Substitutions in a nanobody against an alphaproteobacterial toxin

This site on a toxin from Alphaproteobacteria posed a mixed chemical problem. One helix carried a cluster of carboxylates, which are costly to bury without polar partners, next to an alanine-rich patch suited to nonpolar contact. Nearby, a strand offered backbone hydrogen bonds. All complexes described here were modeled, so both the structures and the binding outcomes are predictions.

Target sequence: MAEFRLRPEADDDLASIWRWTLDRWSRNQADDYHDTLTAAMALLAEEPHRGQSAADIDEGLMRRTCNAHVIFYRLANHGIDVVRVLHAKMNWATHLKDDE

Starting nanobody: QVQLVESGGGSVQAGGSLRLSCAASGSILSFLVVGWFRQAPGKEREGVAALFVKSRYAYYANSVKGRFTVSLDNAKNTVYLQMNSLKPEDTALYYCAAVRRILTFSLSPEVFDYWGQGTQVTVSA

Here is the predicted structure of the unmutated complex.
């Protein structure tokens, strides 16, 4: 059964997105967007091919756009590991360049 | 403390249908995921279906895909499990479960924090 697991940095990204959305919109919209992002991760765990290669950033990295953000993930035995959730207009290489 | 209460269990012949209900004492929309689990005598509790309550994305075990449908009626604060084309192998105690936040998503019991007491489904040949 396919699973997704959040790396600590991705969990922090989701928390930051939630707070940002709360500050500009509402608690309901922040909760709705969090659900949307995490449901997209569940779909990617089942159908990892729905994303695109991000090997130009780091070998084995995959990505999928979800609204204003991009979900970065890697294939794993259990399904996927969600590495980061970054805004579509960020410089991704700067934020994804780690040895983890 | 939020309580989950299942209902709608019963006996049915193979090929029949049942609809289970999971009512919450607090708002069902306060959860991220609501799931259905089942446990047959002498077996481990296994995940059947899950629903991301706001986006309505549904996730199913392979053994029930195409036969079972999970849904939410927000006005009634209730999640349903529609079970069609029932088989004797579906006989089990069915549980509703919920969680507000996850670091790992799977249809494993340890992901879920809130549990009902269960409702029996019996499917005769």
């Amino acid at each position: 059964m396919a699973e997704f697991r959040l790396r600590p940095e991705a969990d922090d990204d989701l928390a930051s997105i939630w707070r940002w959305t709360l500050d500009r919109w509402s608690r309901n919209q922040a909760d709705d967007y969090h659900d949307t992002l995490t449901a997209a991760m569940a779909l990617l765990a089942e159908e990892p091919h729905r994303g695109q290669s991000a090997a130009d950033i780091d070998e084995g990295l995959m990505r999928r756009t979800c609204n204003a953000h991009v979900i970065f993930y890697r294939l794993a035995n259990h399904g996927i590991d969600v590495v980061r959730v970054l805004h579509a207009k960020m410089n991704w290489a700067t934020h994804l360049k780690d040895d983890e | 403390q939020v309580q989950l209460v299942e209902s709608g269990g019963g006996s049915v012949q193979a090929g029949g249908s049942l609809r289970l209900s999971c009512a919450a004492s607090g708002s069902i929309l306060s959860f991220l995921v609501v799931g259905w689990f089942r446990q047959a005598p002498g077996k481990e509790r296994e995940g059947v279906a899950a629903l991301f309550v706001k986006s309505r994305y549904a996730y199913y075990a392979n053994s029930v895909k195409g036969r079972f449908t999970v849904s939410l009626d927000n006005a009634k604060n209730t999640v349903y499990l529609q079970m069609n084309s029932l088989k004797p192998e579906d006989t089990a105690l069915y549980y509703c479960a919920a969680v507000r936040r996850i670091l790992t998503f799977s249809l494993s019991p340890e992901v879920f924090d809130y549990w009902g007491q269960g409702t029996q489904v019996t499917v005769s040949a």

Numbering runs sequentially along each chain and follows no antibody scheme. The nanobody's CDR1 and CDR2 lay against the helix, while CDR3 paired with the strand. Every substitution was in the binder, and each variant was compared with the reference, meaning the best design up to that point.

L32Y+R101N gave a large predicted loss. In the starting design, L32 in CDR1 rested against target H34 and D35, and R101 in CDR3 formed a salt bridge with target D11. Tyrosine added bulk and asparagine removed the charge, but the variant could not be placed reliably, and the two effects could not be separated.

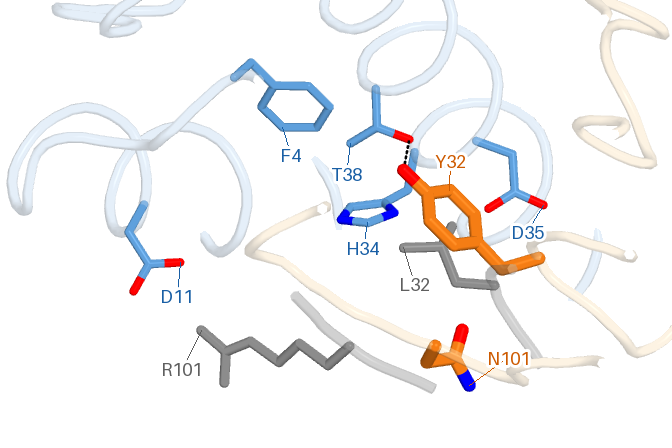
L32Y+R101N near target D11, H34 and D35, with old side chains in gray, new ones in orange and target residues in blue. Dashes in these pictures mark polar contacts in a single prediction; only those that persist from model to model count as bonds in the text.

Y57K+Y59W scored far below the reference. In CDR2, Y57 had covered target A39, A42 and L43 and hydrogen-bonded to E46, while Y59 touched target M1 and E46 and bonded to the A2 backbone. The new binding mode was uncertain. Lysine may have suited the nonpolar patch poorly, or tryptophan may have been too large.

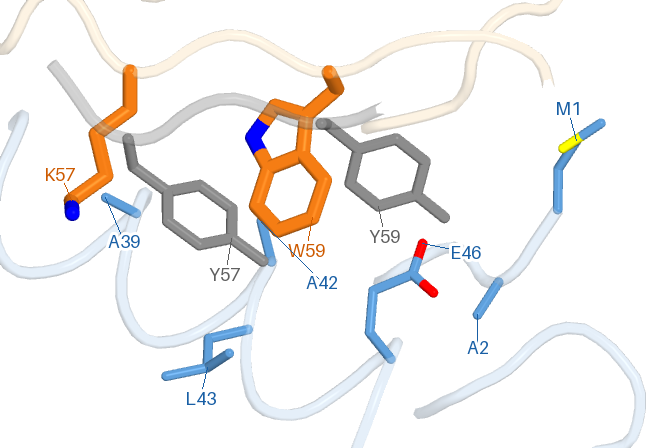
Y57K+Y59W with target M1, A39, A42, L43 and E46.

F52K was predicted to bind much more weakly. This CDR2 phenylalanine had lain across target D35, T38, A39 and A42, and no trustworthy pose emerged with lysine. Despite the nearby aspartate, a flexible charged chain was probably a poor replacement for a ring on this largely nonpolar surface.

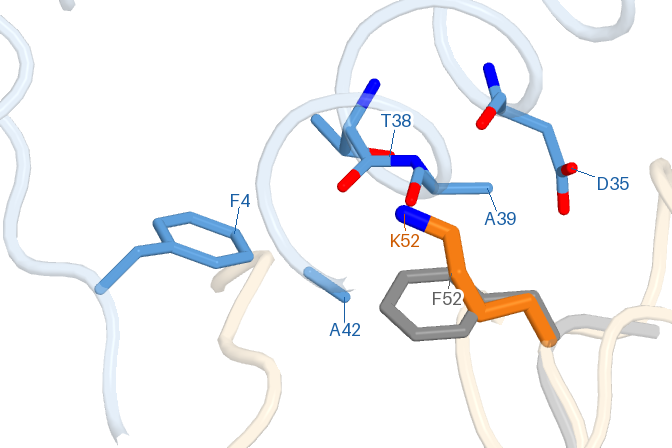
F52K laid onto the earlier design's pose, near target D35, T38, A39 and A42.

With L32I, predicted binding was sharply reduced, and the model did not settle on a dependable complex. Isoleucine matches leucine in size but branches closer to the backbone, so the fit against target H34 and D35 seemed to depend on shape as well as hydrophobicity.

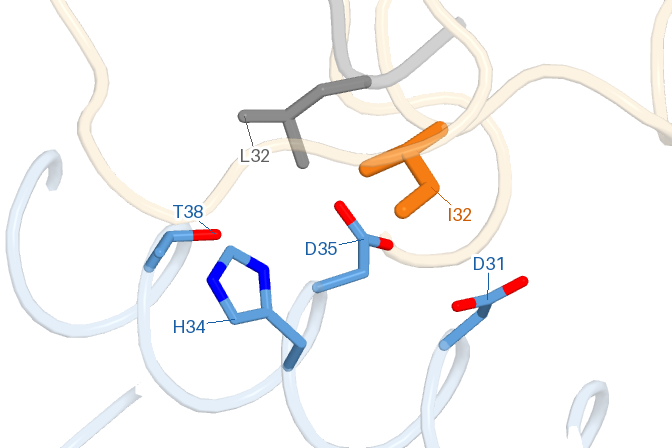
L32I beside target H34 and D35.

T104K+L107I was inferior by the score. In CDR3, T104 had contacted target R5, and L107 had contacted target M1. Lysine beside an arginine could be repulsive, though that remained speculation with two changes and an uncertain pose.

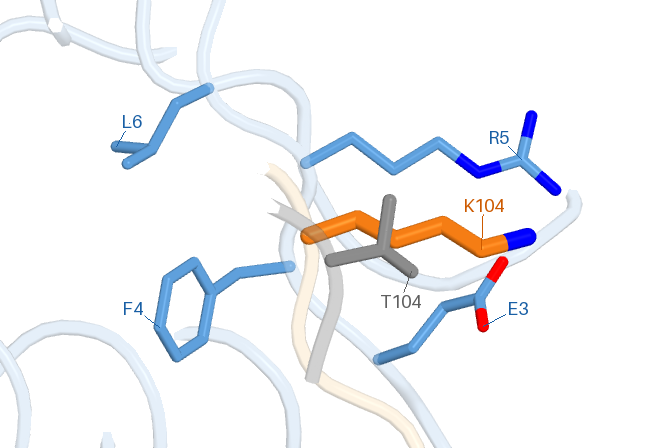
T104K along target E3, F4, R5 and L6.

L107I alone also brought a predicted loss, again without a reliable pose. Moving the branch point may have spoiled the fit against target M1. Since this substitution was harmful by itself, the previous result could not be blamed on T104K.

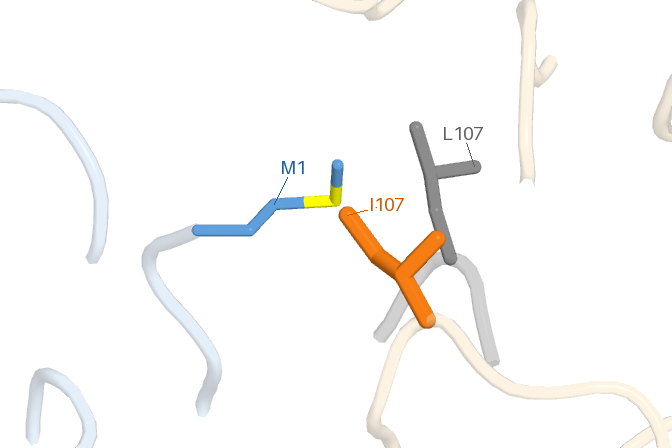
L107I laid onto the earlier design's pose, next to target M1.

Y59P produced a large predicted gain and became the reference. Proline kept none of the tyrosine's contacts with target M1, A2 and E46 consistently, although later models had it touching M1. The salt bridge from framework K65 to target E46 also disappeared. These lost contacts did not explain the gain. Perhaps the tyrosine had hindered seating of the rest of the interface.

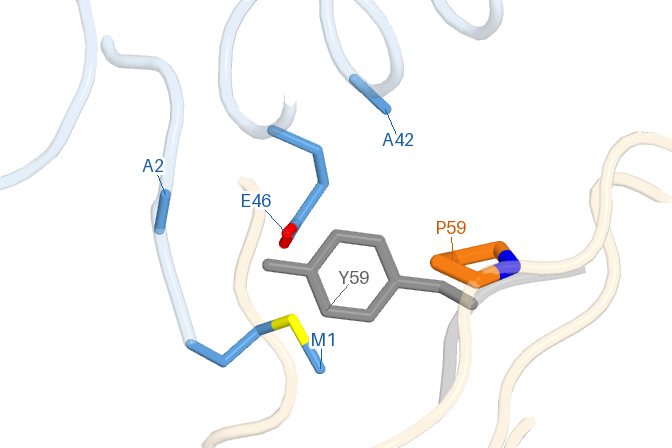
Y59P near target M1, A2 and E46.

L103V+T104V scored above the new reference and was carried forward. V103 preserved the backbone hydrogen bond with target L6 but gave up the leucine's contact with D11, and V104 lay against target R5 as threonine had. Valine favors extended backbones, so it may have steadied the pairing of CDR3 with the target strand. Neither substitution could be credited alone.

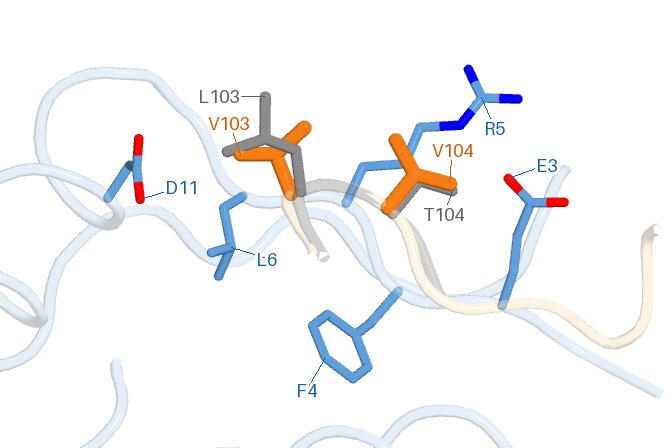
L103V+T104V with target R5, L6 and D11.

S55I scored far lower. This CDR2 serine had hydrogen-bonded to target D35 through both its backbone and its side chain. Isoleucine lost those bonds and leaned on target A39. The neighbors shifted too, with binder K54 gaining a salt bridge to D35 and binder L32 moving from target H34 to T38. The new contacts apparently did not make up for the serine's bonds.

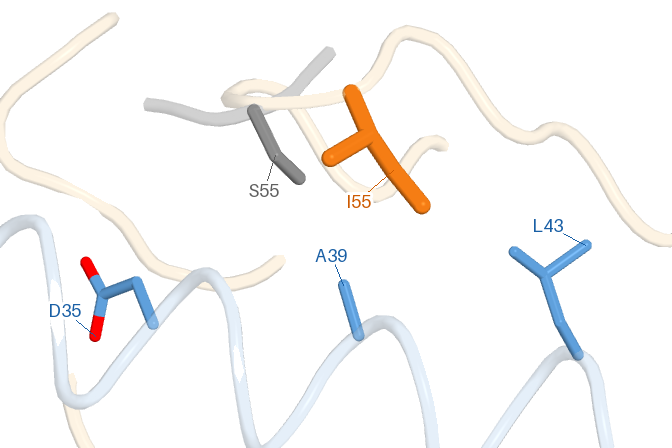
S55I with target D35, A39 and L43.

For F52M, the predicted loss was large. Methionine still reached target T38, A39 and A42, but the hydrogen bonds from binder K54 and S55 to target D35 vanished. This suggested that the rigid ring both covered the helix and positioned the adjoining loop.

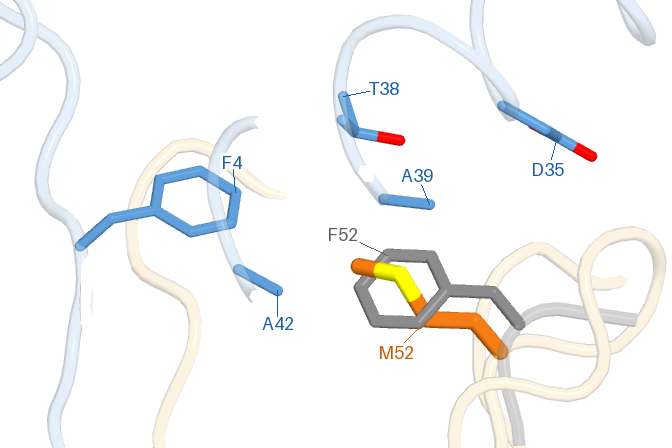
F52M against target D35, T38, A39 and A42.

L32F was far inferior by the score and yielded no convincing complex. The space beside target H34 and D35 may have been too tight for a ring. Together with the isoleucine and tyrosine variants, this pointed to a preference for leucine's particular shape.

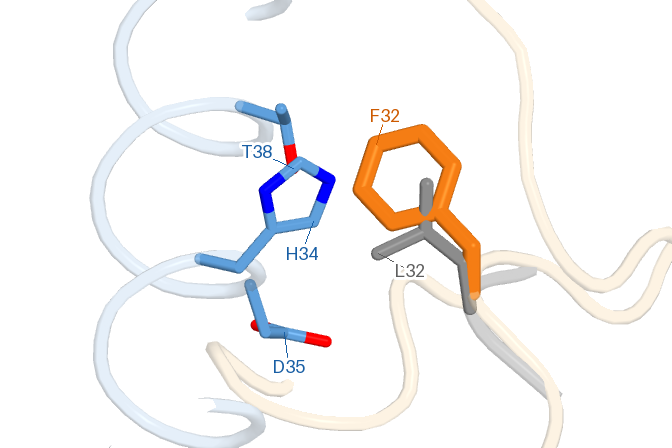
L32F laid onto the earlier design's pose, beside target H34, D35 and T38.

Predicted binding was greatly reduced by F52L+S106G. Leucine replaced the ring over target T38, A39 and A42, while glycine removed the CDR3 side chain touching target E3 and probably loosened the backbone. The pose was uncertain, and either change could have been responsible.

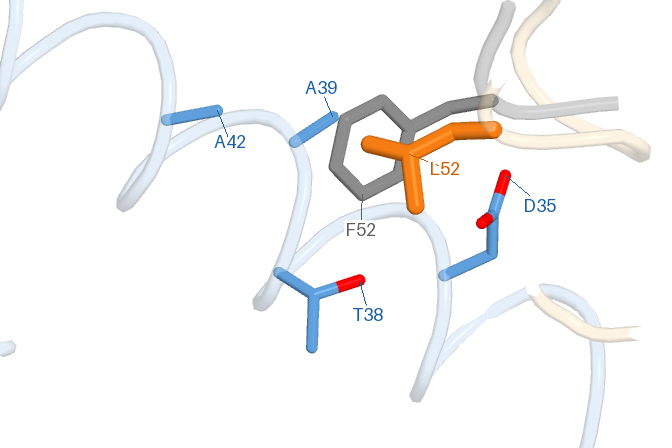
F52L near target T38, A39 and A42.

K54R was predicted to bind more tightly and became the reference. The CDR2 lysine had lain along target D31, D32 and D35, with a salt bridge to D32 and a backbone hydrogen bond to D35. Arginine kept all of these and added a salt bridge to target D31 and a hydrogen bond to N28. Its broad guanidinium group can engage several acceptors at once, which likely suited this acidic cluster.

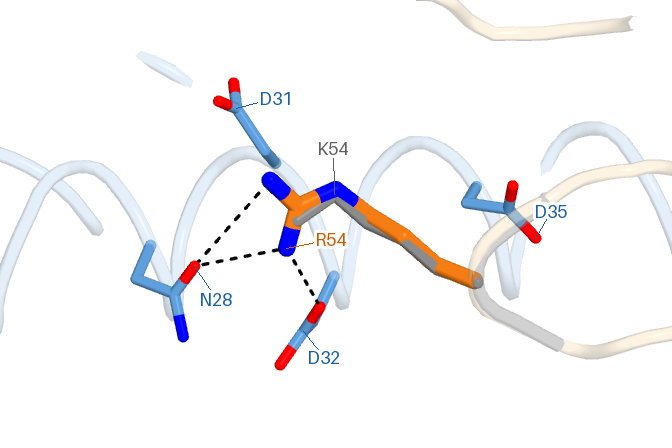
K54R with target N28, D31, D32 and D35.

S55Y led to a large predicted loss. Tyrosine lay on target T36 and A39 instead of bonding to D35, and binder V53 lost its backbone hydrogen bond to that aspartate. As with isoleucine, residue 54 gained a salt bridge to D35 while binder L32 slid from target H34 to T38. A hydroxyl on a long ring apparently could not stand in for one close to the backbone.

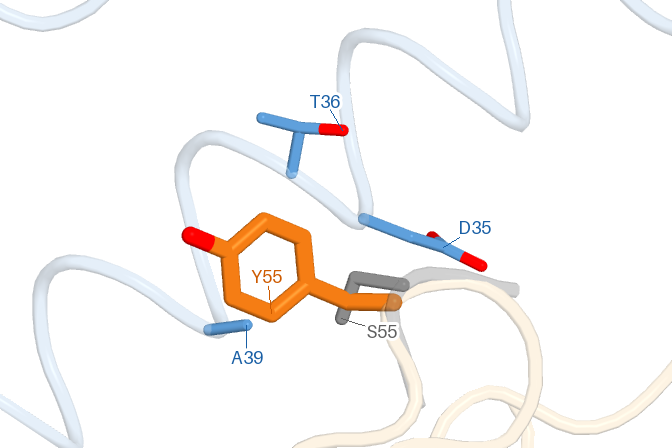
S55Y with target D35, T36 and A39.

F52K, repeated in the current reference, again scored far lower and left the pose undetermined. The substitutions accumulated elsewhere had not made the ring over target D35, T38, A39 and A42 dispensable.

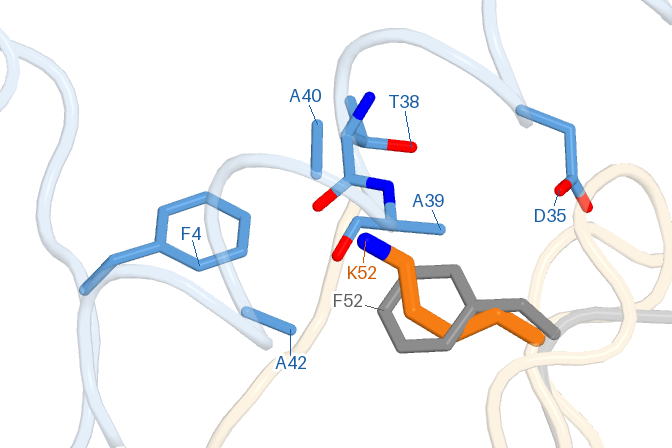
F52K laid onto the earlier design's pose, with target F4, D35, T38, A39 and A42.

P59V left predicted binding essentially unchanged, and proline was retained. Valine only grazed target E46, whereas proline had touched M1, and the salt bridge from binder K65 to E46 returned. The earlier gain at this position therefore probably owed more to removing tyrosine than to anything unique to proline.

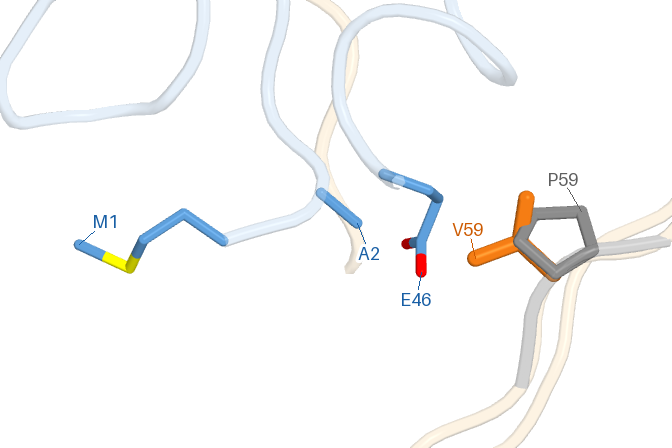
P59V near target M1, A2 and E46.

F52Y+R54K was predicted to bind far more weakly, with no dependable pose. Returning to lysine presumably gave up the bonds to target N28 and D31, but an otherwise identical design with K54 and F52 had docked well. That implicated the tyrosine, whose hydroxyl may not have fitted against the helix around target T38 and A42.

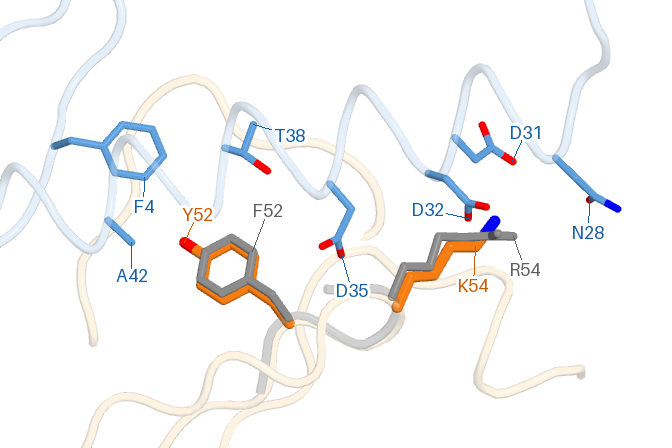
F52Y+R54K with target N28, D31, D32, D35, T38 and A42.

The best design overall carried K54R+Y59P+L103V+T104V. It scored far above the start and had a confidently modeled interface.

Final nanobody: QVQLVESGGGSVQAGGSLRLSCAASGSILSFLVVGWFRQAPGKEREGVAALFVRSRYAPYANSVKGRFTVSLDNAKNTVYLQMNSLKPEDTALYYCAAVRRIVVFSLSPEVFDYWGQGTQVTVSA

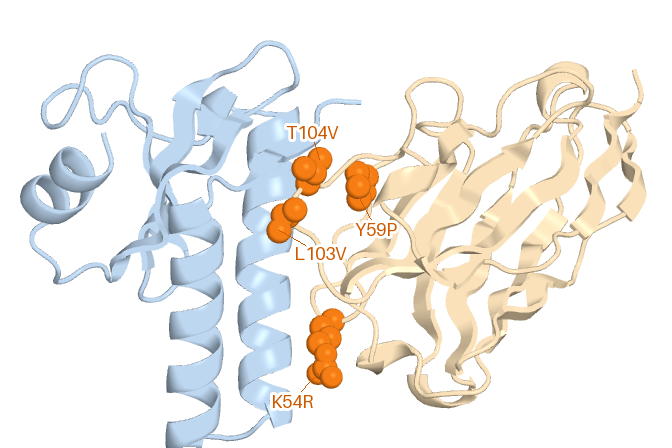
The final complex, with the target in pale blue, the binder in pale orange and side chains that differ from the start as orange spheres.

For this target, the predictions favored a closely fitted CDR2 on the helix: phenylalanine at binder position 52 over target T38, A39 and A42, arginine at 54 among target N28, D31 and D32, and serine at 55 bonded to target D35. They also favored leucine at 32 and 107, a compact residue such as proline or valine at 59, and valines together at 103 and 104 along the target strand. Binder Y57 on the nonpolar patch, R101 at target D11 and F105 paired with target F4 remained part of the interface, though none was tested alone. The changes to avoid were charge or flexibility at 52, even an added hydroxyl on its ring, bulk at 55, rings at 32, and isoleucine in place of leucine at 32 or 107.